Nanobody variants against a cyanobacterial DDE transposase family protein

The target, a DDE transposase family protein from Cyanobacteriota or possibly one domain of it: MSRVSINRGWWAIMSGSERWYVVKRPNAQCQILTEDELEKIQTTSPSETVEHWGPFTSEGEAIARRVGLIRSGKCQPS

The starting nanobody (VHH): QVQLQESGGGLVQPGGSLRLSCAASGFKILYFVMSWVRQAPGEGREWVSSIQALTDDTYYADSVKGRFTIARDNVKNTLYLLMDSLKSDDTAVYYCARYSKTSGEFDSWGQGTQVTVSS

In silico complex, binder last:
């Protein structure tokens, strides 16, 4: 059942800018991940609840957010 | 043990409304592009609607735009399709499907729920 008729609406799903997130891991340290990397975590650890912030349109915005989250105590420094 | 289970189909008159549900287990739907796909008798599978991973962005086939609404409940881990202004052409088995951007394909499907629109 993997073949499906698709149209212009489907292309909009695939064409967006890369999205970045700050992701709190089980050790309370926060990683900068793309949306695809977050999907892989859920594939390998499907029961993990993943606290996250985003989307951000650039890695730099995610990095800046992570700095603030460390200062506020929401993320532990590495 | 990824599982998707649709419900809420039935017989409805033209112009009527119906809400489909898709209960997911073994994964969190928030992290995947979740989709509704339908198959009418004797036809191939037709994409209907999707909701983007991690955001509330929604997408619709032209044939259902303005009439159908996809929604996601992350607490219940359940996907919905709210169908309004139903037409006979909407008669089909409706499937919930998970799309993986990393594999590039729909990698999990429910068993489907029948929607029949007739007078």
């Amino acid at each position: 059942m993997s073949r499906v008729s698709i149209n212009r609406g489907w292309w909009a799903i695939m064409s967006g800018s890369e999205r970045w997130y700050v992701v709190k891991r089980p050790n309370a340290q926060c990683q900068i991940l793309t949306e695809d990397e977050l999907e892989k975590i859920q594939t390998t650890s499907p029961s993990e609840t993943v606290e996250h912030w985003g989307p951000f349109t650039s890695e730099g915005e995610a990095i800046a957010r992570r700095v603030g989250l460390i200062r506020s105590g929401k993320c532990q420094p590495s | 043990q990824v599982q998707l289970q649709e419900s809420g189909g039935g017989l409805v008159q033209p112009g009527g409304s119906l809400r489909l549900s898709c209960a997911a287990s073994g994964f969190k739907i928030l992290y995947f592009v979740m989709s509704w796909v339908r198959q009418a008798p004797g036809e191939g599978r037709e994409w209907v609607s999707s909701i983007q991973a991690l955001t509330d962005d929604t997408y619709y086939a032209d044939s259902v735009k303005g009439r159908f609404t996809i929604a996601r409940d992350n607490v219940k881990n359940t996907l919905y399709l709210l169908m309004d202004s139903l037409k006979s052409d909407d008669t089909a088995v409706y499937y919930c499907a998970r799309y993986s951007k990393t594999s590039g394909e729909f990698d999990s499907w429910g068993q489907g729920t029948q929607v029949t629109v007739s007078s």

The site on the target has two main parts. A largely hydrophobic stretch, including Val4, Trp10, Ile13 and Met14, meets the binder's framework and several of its CDR residues. A helix carrying acidic Glu35, Asp36 and Glu39, along with Leu38 and Gln42, faces all three CDR loops, with target Arg19 and Tyr21 nearby. Residues are numbered sequentially along each chain, without an antibody numbering scheme.

Nothing here has been measured: the structures and the effects on binding all come from a model. Each candidate is made from, and compared with, the working design, meaning the best sequence up to that point.

The first candidate changes Ala53 to Gly in CDR2, and predicted affinity is about the same. Alanine only grazes target Arg19 and Glu35, and glycine has no lasting contact. Binder Gln52 loses its contact with target Arg19, while binder Lys101 is relieved of that arginine's nearby positive charge, so a small cost and a small benefit may cancel. Ala53 stays.

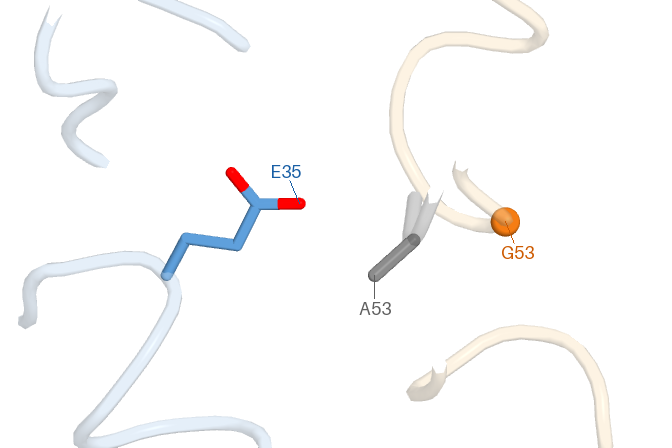
Ala53 to Gly beside target Glu35, with the old side chain in gray, the new residue in orange and the target in blue. These views use one predicted model apiece and draw its polar contacts as dashes; some don't hold up in repeat predictions, and the text doesn't count them.

Replacing Leu54 with Tyr in CDR2 is predicted to be harmless, though no help. Leucine lies against target Tyr21, Glu35 and Leu38. Tyrosine keeps Tyr21 and Leu38, trades Glu35 for target His52 and hydrogen-bonds to target Gln42, which binder Phe32 no longer touches. This looks like an even exchange, and the working design keeps leucine.

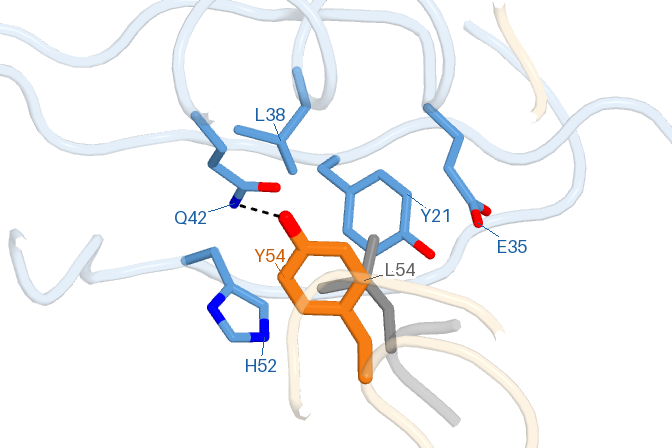
Leu54 to Tyr among target Tyr21, Glu35, Leu38, Gln42 and His52.

With Thr55 to Val, also in CDR2, predicted affinity is higher. Threonine makes only glancing contact with target Arg19, Tyr21 and Pro55, whereas valine settles against Arg19 and Pro55. The two side chains have nearly the same shape, but valine has a methyl in place of the hydroxyl, which probably suits the proline ring and the hydrocarbon part of the arginine. Val55 enters the working design.

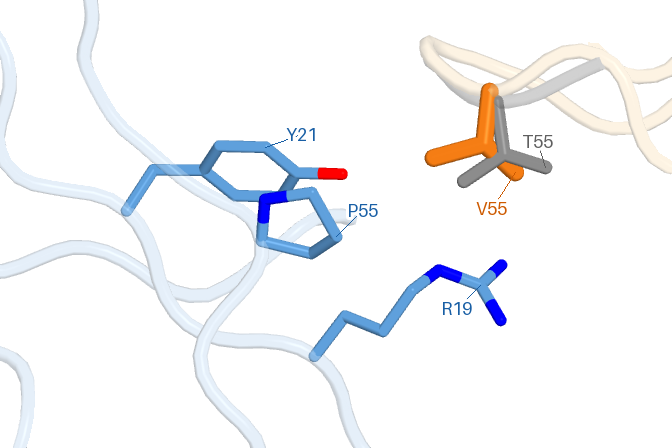
Thr55 to Val with target Arg19, Tyr21 and Pro55.

The next candidate combines Lys28 to Pro in CDR1, Gln52 to Leu in CDR2 and Thr102 to Val in CDR3, with no clear predicted gain or loss. Proline gives up lysine's hydrogen bond to target Thr49 and rests on target Gln42 and Pro46. Leucine meets target Ile13 where glutamine met Arg19, and binder Val33 loses its own contact with Ile13. Val102 swaps a side-chain hydrogen bond to target Glu39 for packing but retains the backbone bond. None is carried forward.

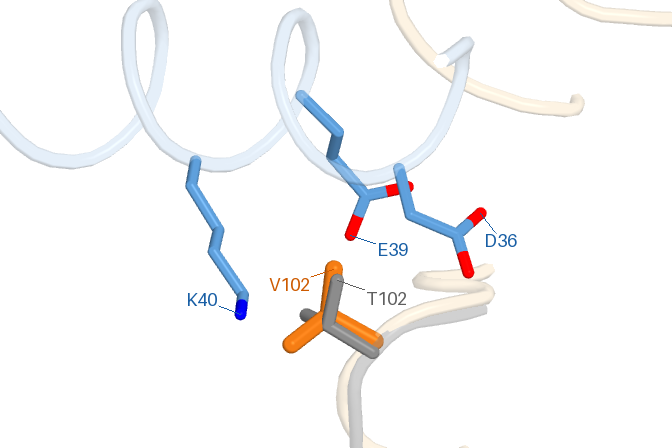
Thr102 to Val beside target Asp36, Glu39 and Lys40.

Lys28 to Asn, Gln52 to Gly and Thr102 to Val together leave predicted affinity essentially level. Asn28 lacks the bond to target Thr49 and only brushes Gln42. Gly52 leaves target Arg19, which forms a salt bridge with binder Asp57, perhaps in compensation. Val102 again holds the backbone bond to target Glu39, but here loses touch with Lys40. The working design is unchanged.

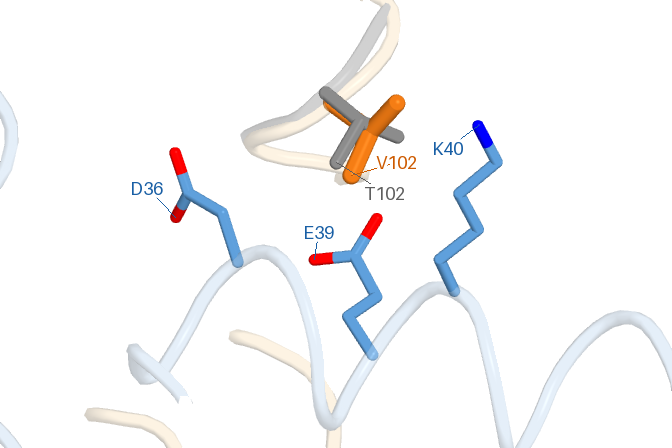
Thr102 to Val in this combination, with target Asp36, Glu39 and Lys40.

Ala53 to Tyr brings a large predicted loss. In the working design, alanine sits against target Glu35; with tyrosine, the model cannot place the binder reliably, so there are no new contacts to interpret. A broad, rigid ring may simply not fit this close to the acidic helix. Alanine is retained.

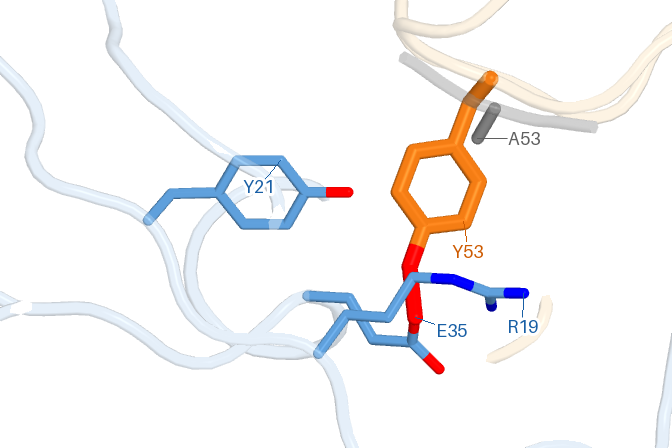
Ala53 to Tyr near target Arg19, Tyr21 and Glu35.

The change of Tyr99 to His in CDR3 is strongly disfavored by the calculation. Tyrosine presses against target Trp10 and Met14, and the histidine variant yields no trustworthy complex. Histidine's smaller, more polar ring is plausibly a poor cover for these hydrophobic side chains. The candidate is set aside.

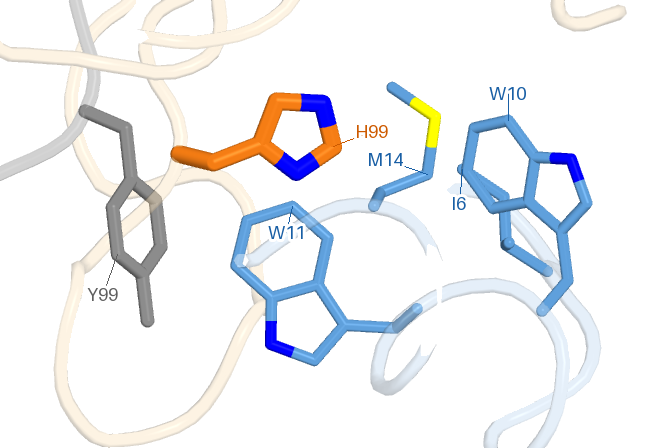
Tyr99 to His with target Ile6, Trp10, Trp11 and Met14.

Changing Tyr99 to Phe is predicted to be harmless. Phenylalanine makes the same contacts with target Trp10 and Met14, which suggests that the six-membered ring does the work and the hydroxyl is dispensable. With no advantage either way, the working design keeps tyrosine.

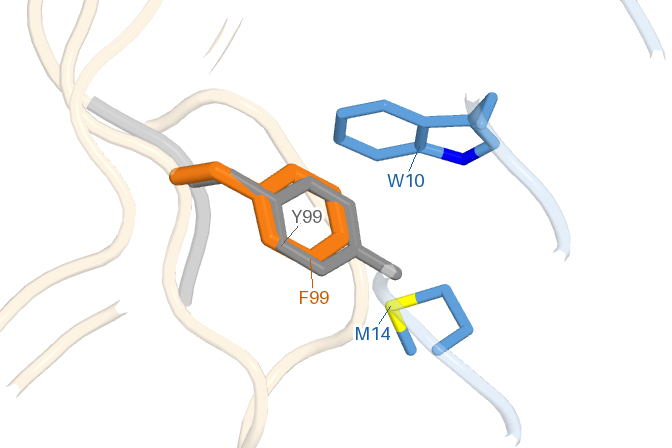
Tyr99 to Phe next to target Trp10 and Met14.

For Gly26 to Ser, Tyr31 to Asn and Leu54 to Tyr, made together, predicted affinity is lower. Beforehand, Gly26 skims target Pro46, Tyr31 lies on target Gln42 and Val50, and Leu54 meets target Tyr21, Glu35 and Leu38. The variant's placement is uncertain. Because Tyr54 alone is neutral in the starting design, suspicion falls on the CDR1 replacements, perhaps the loss of the ring at 31, but their effects cannot be separated. All three are dropped.

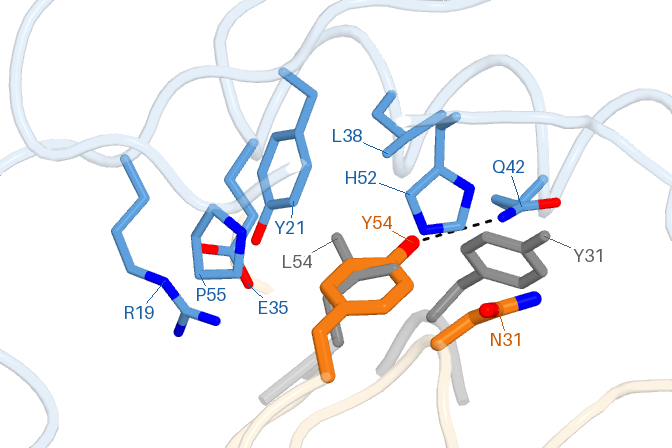
Leu54 to Tyr and Tyr31 to Asn amid target residues including Tyr21, Leu38, Gln42 and His52.

Tyr99 to Leu is predicted to be very harmful. The ring that covers target Trp10 and Met14 is gone, and no dependable binding arrangement emerges. Since leucine is hydrophobic too, the position seems to need the reach and flat face of an aromatic ring as well. Tyr99 remains.

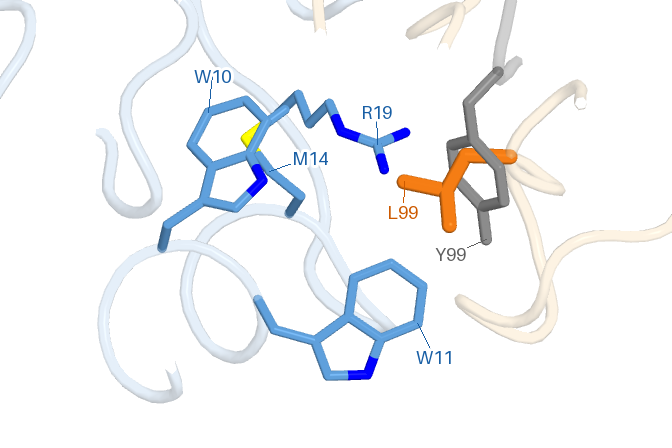
Tyr99 to Leu with target Trp10, Trp11, Met14 and Arg19.

Replacing Tyr59 with Arg in CDR2 is neither favored nor disfavored by the calculation. Both residues lie along target Ala12 and Ile13, arginine presumably using the hydrocarbon part of its side chain, although binder Val33 loses contact with Ile13. This position appears not to require a ring. The replacement is not adopted.

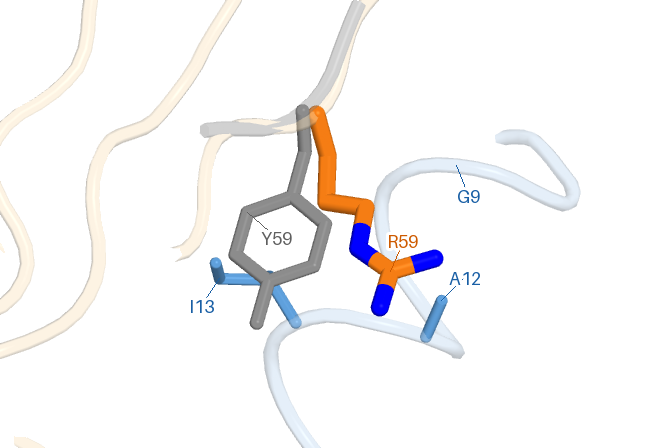
Tyr59 to Arg alongside target Gly9, Ala12 and Ile13.

Lys101 to Arg in CDR3 makes little difference to predicted affinity. Lysine forms a salt bridge with target Glu35 and a backbone hydrogen bond to Glu39, while sitting near the like charge of target Arg19. Arginine keeps both bonds, adds a salt bridge to target Asp36 and touches Met14. The extra contacts bring no evident benefit, so either positive side chain seems to serve, and lysine stays.

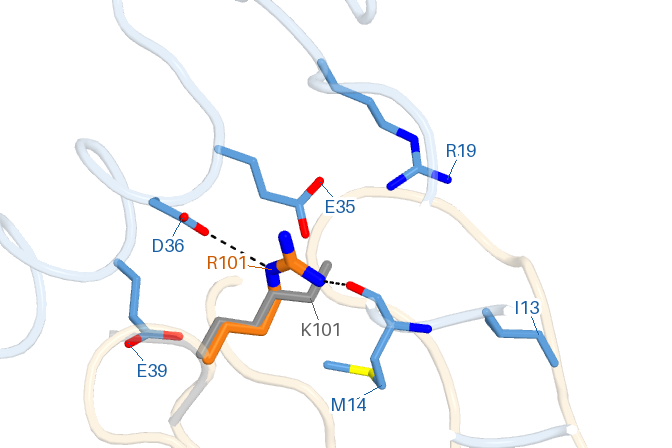
Lys101 to Arg among target Ile13, Met14, Arg19, Glu35, Asp36 and Glu39.

With Tyr99 to Lys, predicted affinity is much lower. The model finds no convincing way to seat this variant. A flexible, charged side chain is probably a poor substitute for a ring against target Trp10 and Met14, where burying its charge would be costly. The working design does not change.

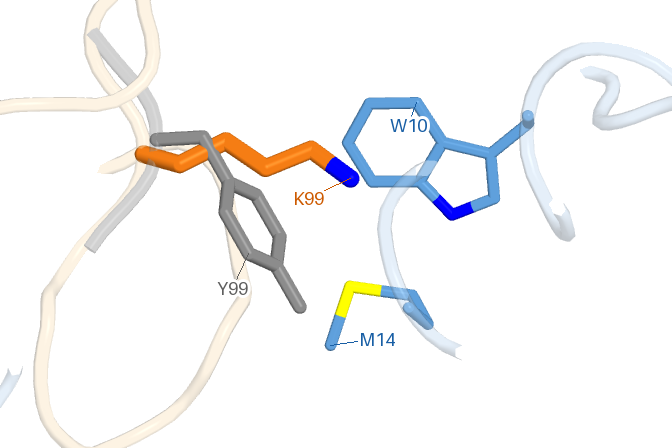
Tyr99 to Lys, superimposed on the earlier design's pose, with target Trp10 and Met14.

Lys28 to Thr in CDR1 is predicted to be neutral. Lysine contacts target Gln42 and hydrogen-bonds to Thr49, whereas the shorter threonine only just reaches target Gln42 and Pro46. That hydrogen bond apparently contributes little, as is common when water can satisfy both partners. Lys28 is kept.

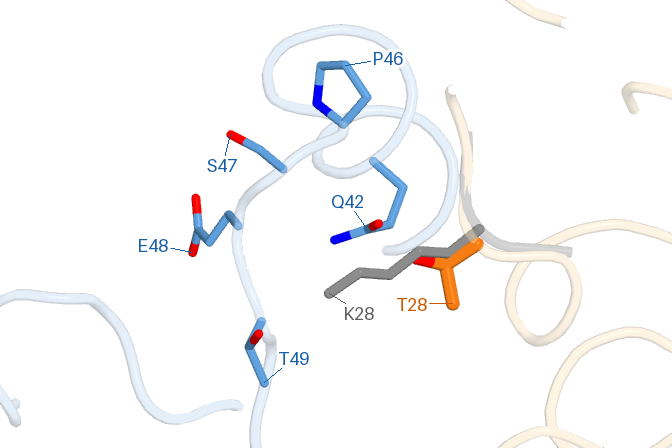
Lys28 to Thr near target Gln42 and the loop from Pro46 to Thr49.

Ser100 to Leu in CDR3 gives a large predicted gain. Serine hydrogen-bonds to target Glu39; leucine leans against that residue instead, and binder Thr102 also gains packing there. Glutamate has a hydrocarbon stem as well as a charged tip, and binder residues 101 and 102 already supply it with hydrogen bonds. Closer packing may therefore be worth more than another polar partner, although these modest contact changes do not fully explain the size of the effect. Leu100 joins the working design.

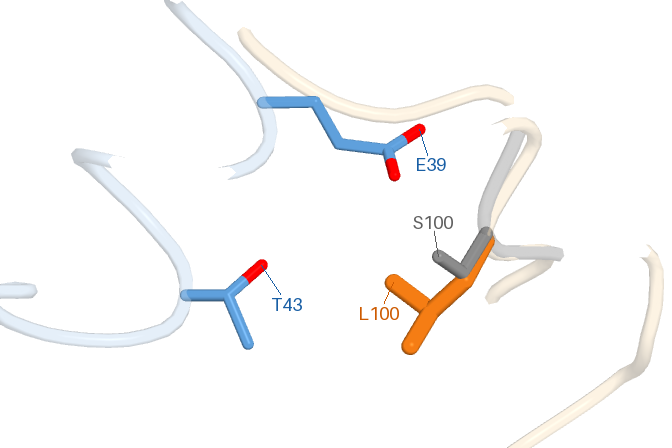
Ser100 to Leu beside target Glu39 and Thr43.

A candidate combining Tyr31 to Phe, Ala53 to Lys and Tyr59 to His is predicted to be helpful. Phe31 gives up a hydrogen bond to the backbone of target Val50, but keeps its contacts with Gln42 and Val50 and adds target Leu38 and His52. Where alanine makes only slight contact, Lys53 runs along target Glu35 and forms salt bridges with Asp36 and Glu39. His59 sits on target Ala12 and Ile13, as tyrosine does.

Elsewhere, binder Lys28 gains a hydrogen bond to the backbone of target Glu48, and Leu54 reaches target His52. Binder Leu100 loses its contact with target Glu39, and Lys101 is no longer close to target Arg19. A flexible positive side chain among the acids is an attractive explanation, as is broader packing at 31, but no replacement can be credited alone. All three are carried forward.

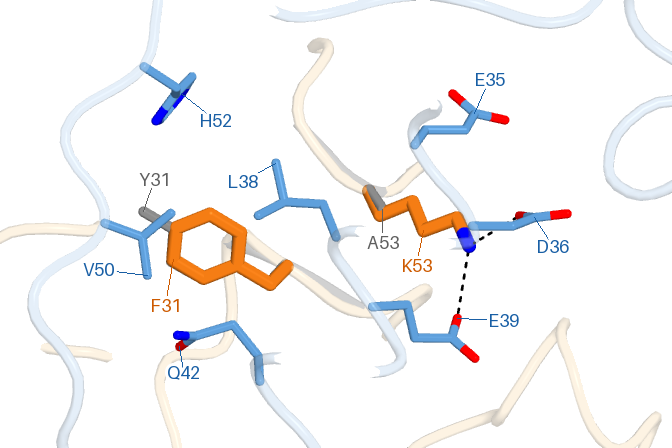
Tyr31 to Phe and Ala53 to Lys with target Glu35, Asp36, Leu38, Glu39, Gln42, Val50 and His52.

Thr102 to Val, now on its own, leaves predicted affinity about where it is. Valine preserves the contacts with target Asp36, Glu39 and Lys40 and the backbone hydrogen bond to Glu39, losing only the bond from threonine's hydroxyl. Shape and backbone position seem to matter more here than that hydroxyl. The working design retains threonine.

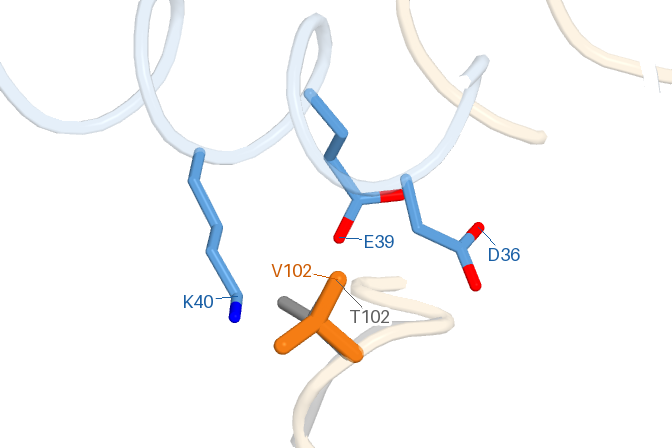
Thr102 to Val as a single replacement, with target Asp36, Glu39 and Lys40.

Changing Lys101 to Leu causes a large predicted loss. Lysine at this stage forms salt bridges with target Glu35 and Asp36. Leucine keeps the backbone bond to target Glu39 and touches Met14, but cannot pair with either acid. Binder Lys53 gains packing against Glu39, while Leu54 parts from target His52. Given that arginine is tolerated, positive charge is the likely requirement, and Lys101 stays.

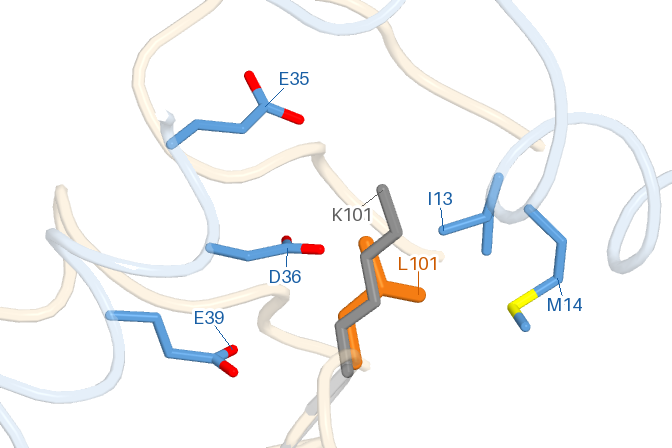
Lys101 to Leu among target Ile13, Met14, Glu35, Asp36 and Glu39.

Gly26 to Ser, Val55 to Pro and Tyr99 to Arg are, as a set, heavily disfavored by the calculation. In the working design, Gly26 lightly touches target Pro46, Val55 rests on target Arg19 and Pro55, and Tyr99 covers target Trp10 and Met14. The variant's complex is too uncertain to read. Losing the ring at 99 could be enough, judging by lysine there, though proline may also distort CDR2 and serine may contribute. None is kept.

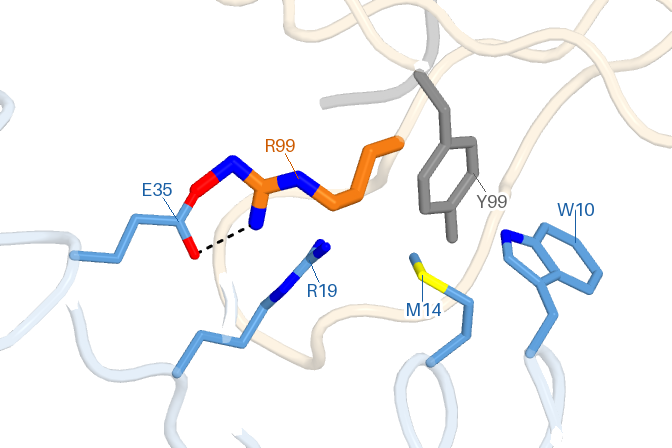
Tyr99 to Arg with target Trp10, Met14, Arg19 and Glu35.

The best design of the series carries Tyr31 to Phe, Ala53 to Lys, Thr55 to Val, Tyr59 to His and Ser100 to Leu. Its predicted affinity is much higher than that of the start, and its interface is modelled with confidence.

Its sequence is: QVQLQESGGGLVQPGGSLRLSCAASGFKILFFVMSWVRQAPGEGREWVSSIQKLVDDTHYADSVKGRFTIARDNVKNTLYLLMDSLKSDDTAVYYCARYLKTSGEFDSWGQGTQVTVSS

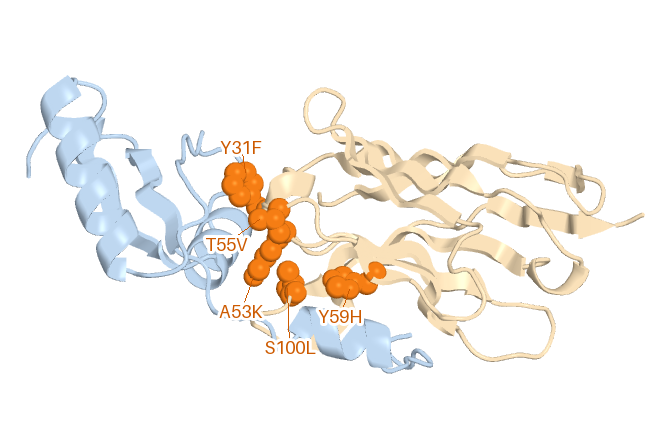
The whole final complex, with the target in pale blue, the binder in pale orange and the side chains that differ from the start as orange spheres.

Against the target's hydrophobic stretch, the predictions favor Tyr or Phe at binder position 99, lying over target Trp10 and Met14. Binder Val37, Trp47, Phe106 and Trp109 cover more of this region, and the backbones of Arg45 and Trp47 pair with target Ser5, though no candidate tests these residues. Against the acidic helix, the predictions favor Lys or Arg at 101 and Leu over Ser at 100. Nonpolar Val is preferred to Thr at 55, next to target Arg19 and Pro55. Lys53 facing the acids, Phe31 against target Leu38 and Val50, and His59 are favored as a group.

Binder positions 28, 52, 54, 59 and 102 accept the alternatives tried in at least one candidate with little predicted effect, and the side-chain hydrogen bonds at 28 and 102 appear expendable. The replacements to avoid, according to the predictions, are His, Leu, Lys and probably Arg at 99, a bulky Tyr at 53, and an uncharged residue such as Leu at 101.